The starting design is a 79-residue minibinder with a helix and three strands among its structural elements, and modelling gives it no settled position on its target, a bacterial dodecin domain-containing protein.

Target sequence: MGKIKAEFVVLEGNSVEITTKLNELLDTFQESGATIKDIKVNYTKEHGFDGFLVAYTIILEVPKEMELEA

Starting design: SRLERMAQELLDRAKGAKSEEEAARLAREEVKRAGPALRLKSVKARRKKDKKGRDVLLIDMDIRDNGEPVDIRVRIQLS

Modelled complex:
């Protein structure tokens, strides 16, 4: 049984860049042995000329005694 | 929630942090600003590279939320 961890993440860029960064982060979590339990968008705001900041809460289940370094 | 608001304020401010020490200071400030229900037991700020070589700032906080232990990481991509 793993433990539950919350990650609060801000990503910036246009929509493609943000999607790419999010998917890369999720892949990194899963490669480390974590399970993605939930993803919530906390806010989105315009940033720069044509970009955004998006804040996510990501709920993970992490194997016991694992440090999530990604 | 008050945890989400605190974490969002810390994300916004820590994007500009010049050092791990400044990020930790900002974390202490934001937990205090969020009110007495949140007590910060420890904070560790680390700057590292992810597997794609991008700069990442990680702020790990051990918080008591009305006495309940909460493990929180704020992650800021610096590149």
């Amino acid at each position: 049984m793993g433990k539950i961890k919350a990650e609060f993440v801000v990503l910036e860029g246009n929509s493609v860049e943000i999607t790419t960064k999010l998917n890369e982060l999720l892949d990194t979590f899963q490669e480390s042995g974590a399970t993605i339990k939930d993803i919530k968008v906390n806010y989105t705001k315009e940033h720069g000329f044509d970009g955004f900041l998006v804040a996510y809460t990501i709920i993970l289940e992490v194997p016991k005694e694992m440090e999530l370094e990604a | 929630s008050r945890l989400e608001r605190m974490a969002q304020e810390l994300l916004d401010r820590a994007k500009g942090a010049k050092s791990e020490e400044e990020a930790a200071r900002l974390a202490r400030e934001e937990v205090k600003r969020a009110g007495p229900a949140l007590r910060l037991k420890s904070v560790k700020a680390r700057r590292k590279k992810d597997k794609k070589g991008r700069d990442v700032l990680l702020i790990d906080m051990d918080i008591r939320d009305n006495g309940e232990p909460v493990d929180i990481r704020v992650r800021i991509q610096l590149s």

Every structure and shift in binding described here is computed, not measured. Each trial changes the binder and is compared with the incumbent, the best design so far.

Which direction does predicted affinity for the target move with K48E and R75K?

Prediction: Downward. The changes reverse a charge on the binder's first strand and shorten a basic side chain on its third. Neither design has a reliable placement, so contacts cannot explain the drop.

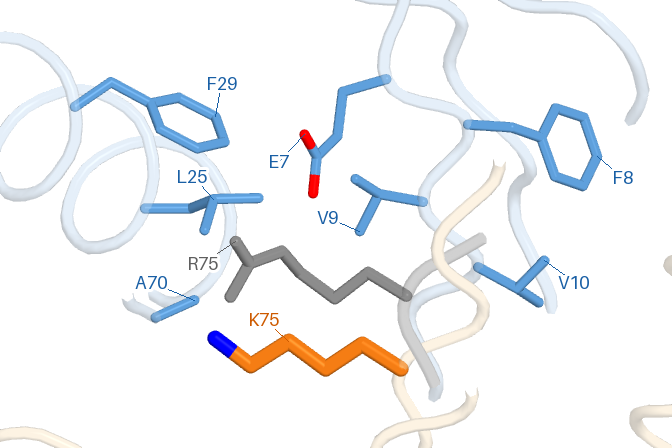
R75K is shown with target E7, V9 and L25, with the old side chain gray, the new one orange and target residues blue. Only one of the repeated predictions is pictured each time, with dashes for its possible hydrogen bonds; the description keeps to bonds found in a majority of the models.

Is the R75I variant expected to be a weaker or stronger partner for the target?

Prediction: Weaker, it appears. A branched hydrocarbon replaces the third-strand arginine, again with no dependable contacts to interpret. The start remains the incumbent.

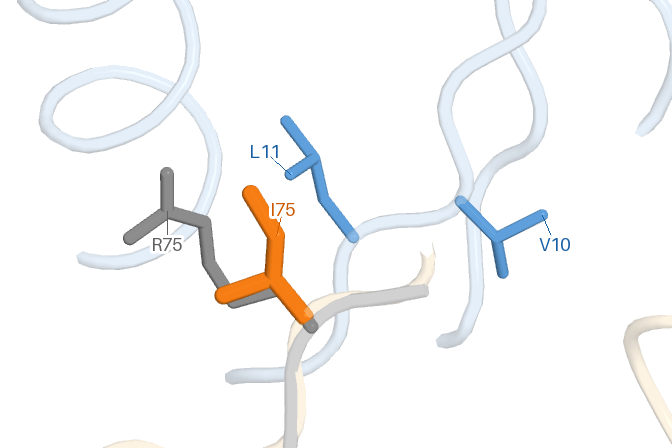
R75I is shown with target V10 and L11, the old binder laid onto the new pose.

Can you tell me whether K15R, K48A and I72L affect modelled binding?

Prediction: They seem to: binding improves. The binder now takes a defined position. Its helix residue R15 rests against target L53, first-strand A48 grazes target A70, and third-strand L72 meets target A6 and F8, a nonpolar patch suited to leucine. No single change can be credited, and all three pass into the new incumbent.

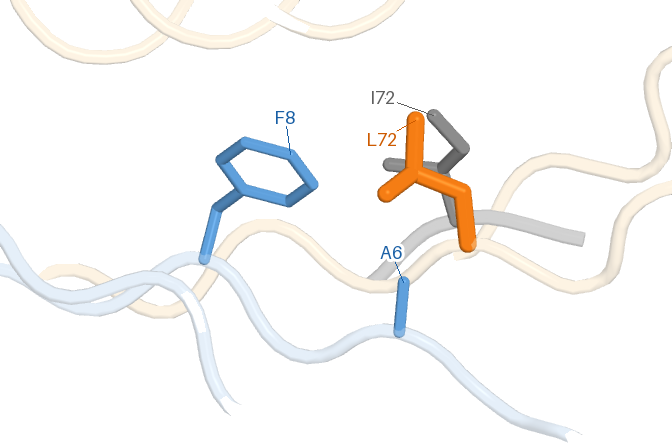
I72L is shown with target A6 and F8.

Could you assess whether R46K, K51H and R54W make a better or worse predicted binder?

Prediction: A worse binder. In the incumbent, R46 only brushes target A70, but loop residue K51 touches target T28 and forms a salt bridge with E31, while second-strand R54 lies against target K21 and pairs with E24. The variant has no clear placement, perhaps because histidine and tryptophan supply little positive charge for those acids.

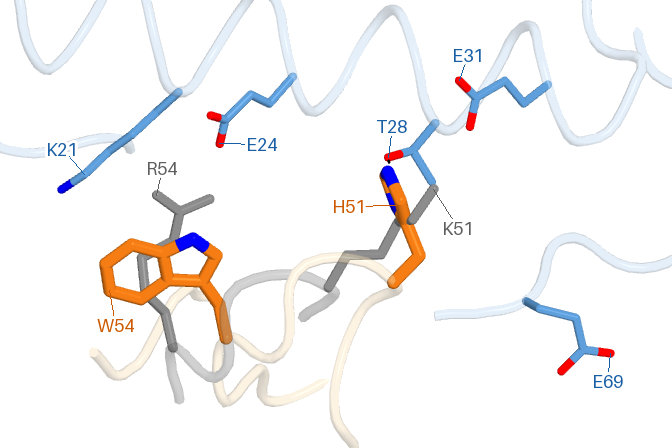
K51H and R54W are shown with target K21, E24, T28 and E31.

Is it true that R73K would leave predicted binding unaffected?

Prediction: No, binding would drop sharply. Binder R73 makes backbone hydrogen bonds with target A6 and F8, joining strand to strand. Although near the target's positive K5, it also forms a salt bridge with E7 and hydrogen bonds to the backbone of L68 and E69. Lysine keeps the charge, yet the placement becomes uncertain, suggesting that arginine's reach and multiple hydrogen-bond donors matter.

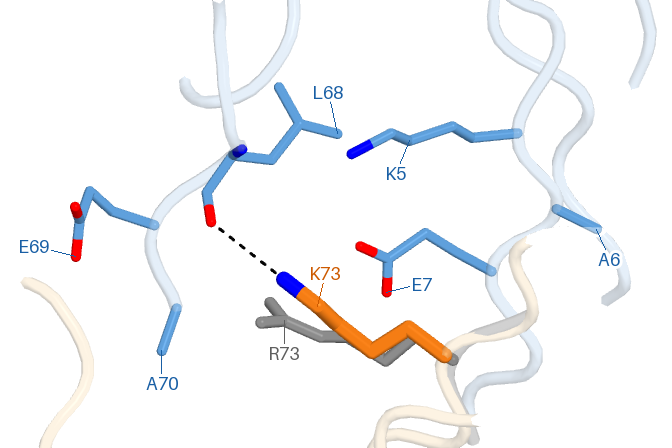
R73K is shown with target K5, E7, L68 and E69.

Which way does computed affinity move with K49L and R75M?

Prediction: Steeply downward. The incumbent's K49 hardly reaches target A70. Its R75 pairs with target E7, lies against V9 and L25, and shares backbone hydrogen bonds with F8 and V10. Methionine could offer packing but no salt bridge, a possible reason the variant finds no settled position, though K49L may contribute.

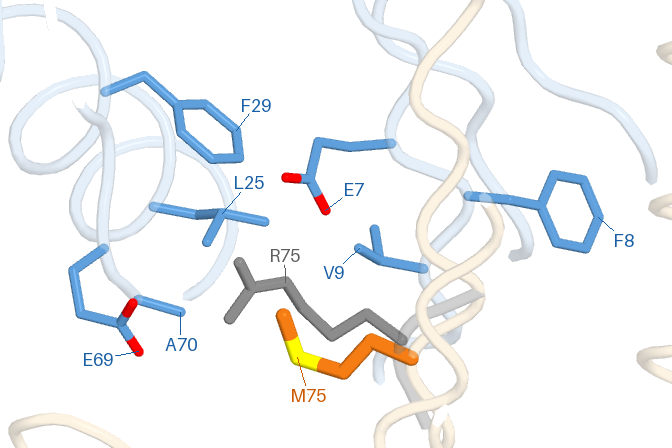
R75M is shown with target E7, V9 and L25.

Is the variant with R15Y and R54Q modelled as a weaker or stronger partner?

Prediction: Weaker, it appears. It replaces the arginine resting on target L53 and the one paired with target E24, and cannot be placed reliably. Neutral glutamine cannot keep that salt bridge, but either change could be responsible.

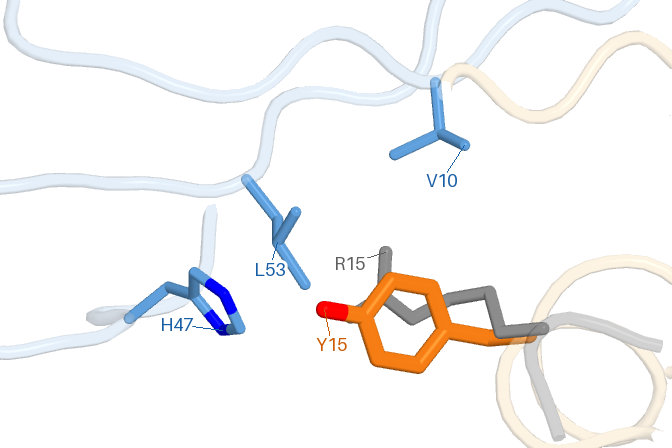
R15Y is shown with target V10, H47 and L53.

Can you tell me whether R46Y and Q77D affect how the binder is predicted to bind?

Prediction: They seem to: binding improves. Binder Y46 gives up a faint contact with target A70. On the third strand, Q77 simply leans on target K21, whereas D77 adds a salt bridge to it, contact with target L11, and hydrogen bonds to the backbone of V10 and E12.

Binder I76 now meets target V10, S79 hydrogen bonds to target K21, and R73 touches target K5, while D60 loses its salt bridge to target K5 and L72 leaves target A6. The aspartate plausibly anchors the strand's end. Both changes join the incumbent.

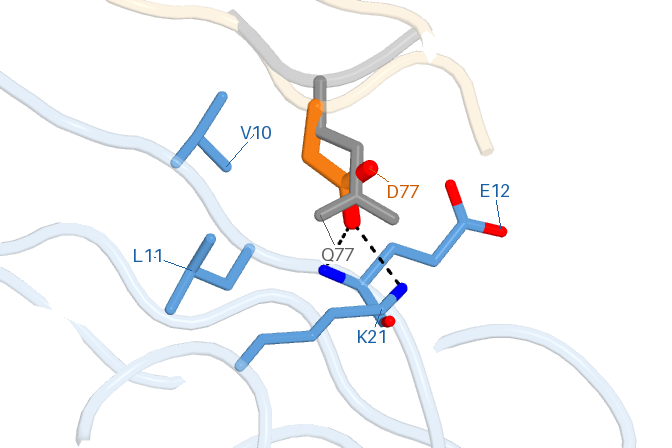
Q77D is shown with target V10, L11, E12 and K21.

Would you judge the predicted binder better or worse with A48I, K51I and R54Y?

Prediction: Much worse. Isoleucine adds bulk where binder A48 skims target A70, and the other changes remove the charges paired with target E31 and E24. No reliable arrangement remains. Losing both salt bridges is a likely cause, though the changes are not separated.

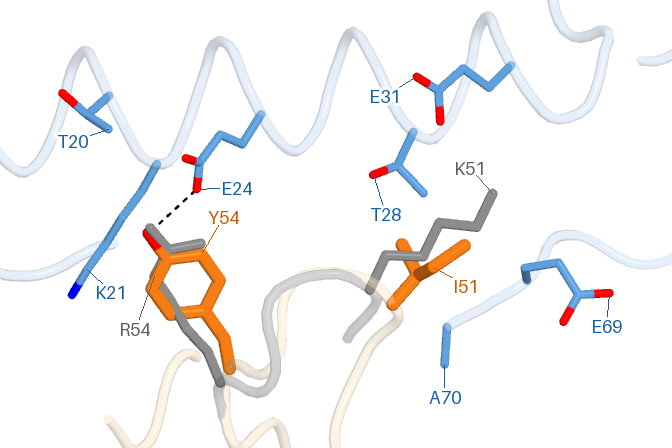
R54Y and K51I are shown with target K21, E24, T28 and E31.

Is it true that A48L, R73M and I76H would leave modelled binding unaffected?

Prediction: No, binding would fall greatly. Binder A48 has little contact to lose, but methionine cannot reproduce R73's polar links to target E7, L68 and E69. Histidine also puts a polar ring where I76 meets the target's nonpolar V10. Any of the three changes may help unsettle the placement.

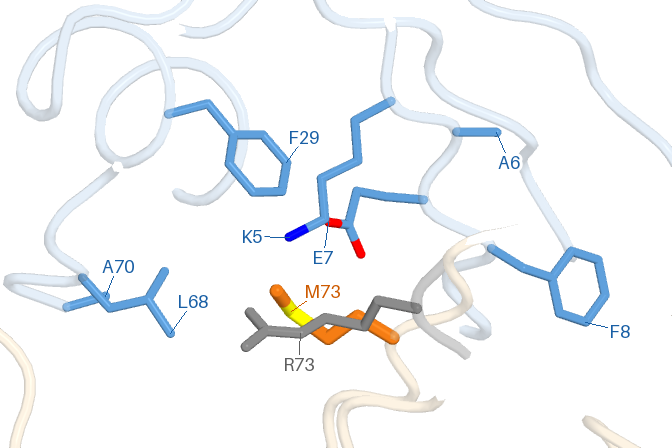
R73M is shown with target K5, E7, F8 and L68.

Which direction does predicted affinity take with D77Q?

Prediction: Downward. Restored glutamine only skims target V10, L11 and K21, losing the salt bridge and backbone hydrogen bonds. Binder R54 and S79 also let go of target K21, although L72 regains target A6. Because binder Y46 stays, this trial isolates a benefit from aspartate, probably through its attraction to the lysine.

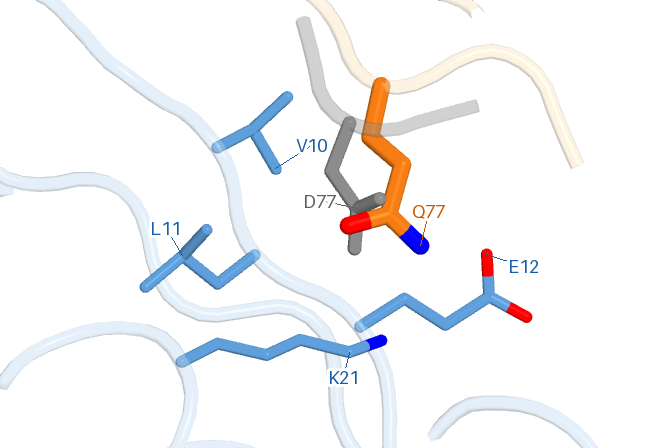
D77Q is shown with target V10, L11, E12 and K21.

Is the I76L variant computed to be a weaker or stronger partner?

Prediction: Weaker, it appears. Binder I76 sits against target V10, while leucine holds no consistent contact. Binder L72 regains target A6, but R15, R54 and R73 lose, respectively, packing with target V10, packing with K21 and the salt bridge with E7. Isoleucine branches next to the backbone, which may suit this strand better.

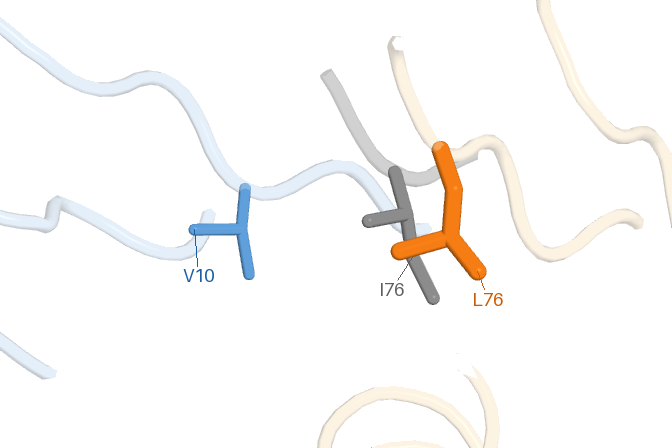
I76L is shown with target V10.

Can you tell me whether E4N and D12N affect computed binding?

Prediction: They seem to: binding weakens greatly. On the incumbent's helix, E4 forms a salt bridge with target K40 and D12 hydrogen bonds to target Y43. With both acids neutralized, the binder has no definite position, suggesting that at least one helps secure the helix.

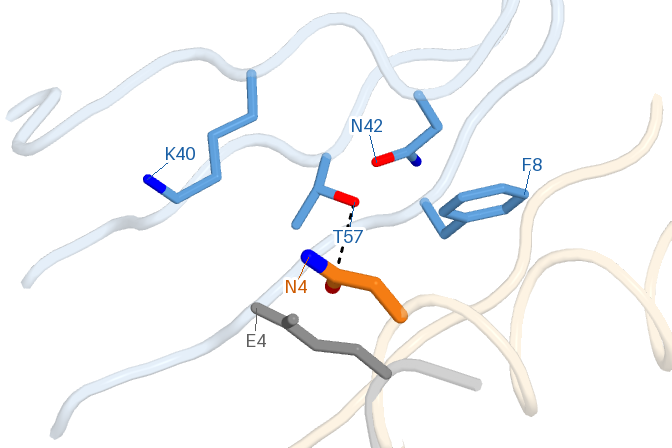
E4N is shown with target F8, K40, N42 and T57.

Could you assess whether K49V makes the modelled binder better or worse?

Prediction: A worse binder. Both side chains barely reach target A70, so the local contact does not explain it. The effect may be indirect: binder D77 loses its backbone bond to target V10 and its contact with L11, and binder R15 leaves target V10, although L72 regains target A6.

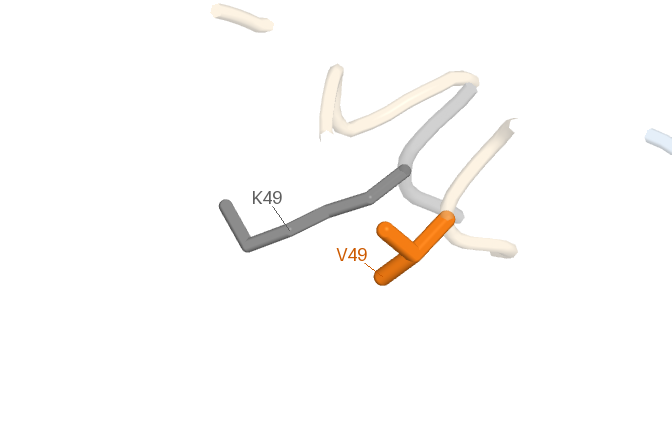
K49V is shown, with no target residue close enough to draw.

Is it true that K52N, R54H and L58D would leave expected binding unaffected?

Prediction: No, binding would drop steeply. The incumbent's K52 and R54 both engage target E24, and its second-strand L58 rests on target A70. The variant cannot be placed with confidence. Removing two positive charges near an acid and making a nonpolar contact charged could each be costly.

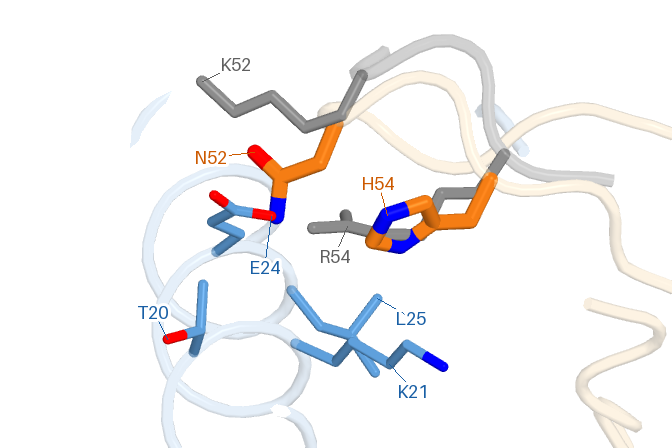
R54H and K52N are shown with target K21, E24 and L25, the variant laid onto the earlier design's pose.

Which way does modelled affinity move with K51N and R73V?

Prediction: Far downward. Asparagine lacks the charge that binder K51 offers target E31, and valine has neither the length nor the polar groups that R73 extends to target E7, L68 and E69. The placement again becomes uncertain, consistent with a need for R73, though both changes may count.

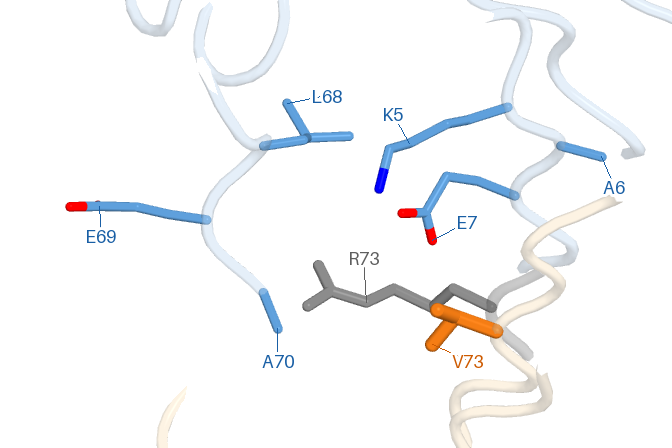
R73V is shown with target K5, E7, L68 and E69.

Is the L11A variant predicted to be a weaker or stronger partner?

Prediction: Much stronger, it appears. On the binder's helix, leucine touches target F8, V9 and V10, whereas alanine touches only F8. Its neighbours gain: E4 hydrogen bonds to target T57, Q8 meets target F8, and R15 trades contact with target V10 for a salt bridge with E12. Binder L72 and R73 lose packing with target F8 and K5, respectively. The smaller side chain may let the helix settle more favorably on the target's sheet, and the change is kept.

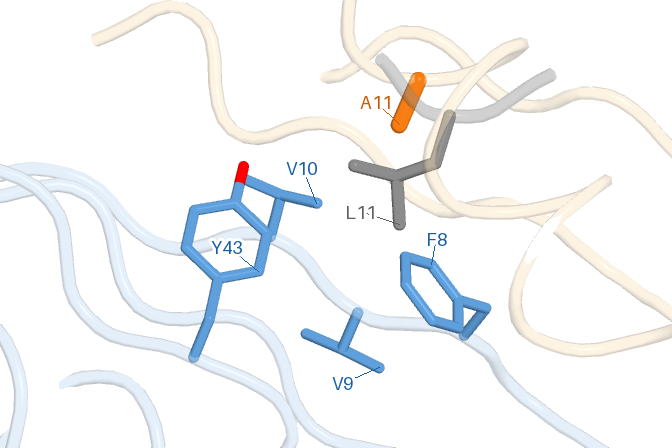
L11A is shown with target F8, V9, V10 and Y43.

This incumbent is the best design overall. It carries L11A, K15R, R46Y, K48A, I72L and Q77D, has a confidently modelled interface, and is predicted to bind far better than the start.

Final design: SRLERMAQELADRARGAKSEEEAARLAREEVKRAGPALRLKSVKAYRAKDKKGRDVLLIDMDIRDNGEPVDLRVRIDLS

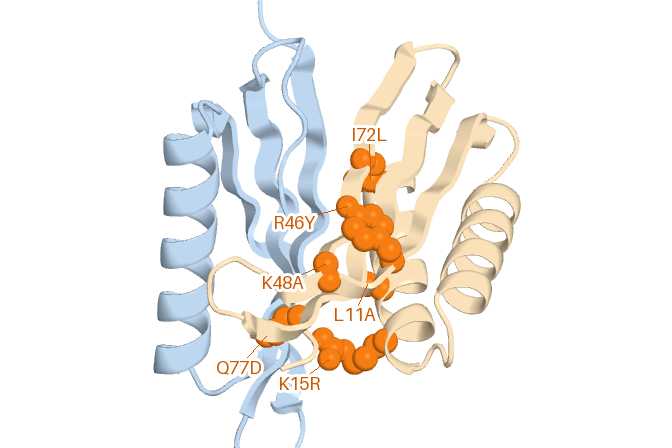
The whole final complex is shown with the target pale blue, the binder pale orange and side chains that differ from the start as orange spheres.

The predictions favor a binder whose third strand pairs, backbone to backbone, with target A6 through V10. Along that strand they favor arginines at 73 and 75 beside target E7, isoleucine at 76, and aspartate at 77 facing target K21. On the helix, they favor a small alanine at 11 over target F8, with binder E4, D12 and R15 meeting target K40, Y43 and E12, respectively. Positive side chains at binder 51, 52 and 54 appear to suit the region around target E24, although they, like the charged helix residues, are tested only in combinations.

The predictions argue against replacing binder R73, even with lysine, against leucine at 11 or 76, and against valine at 49 despite its minimal contact. They also disfavor removing charges that face opposite charges on the target.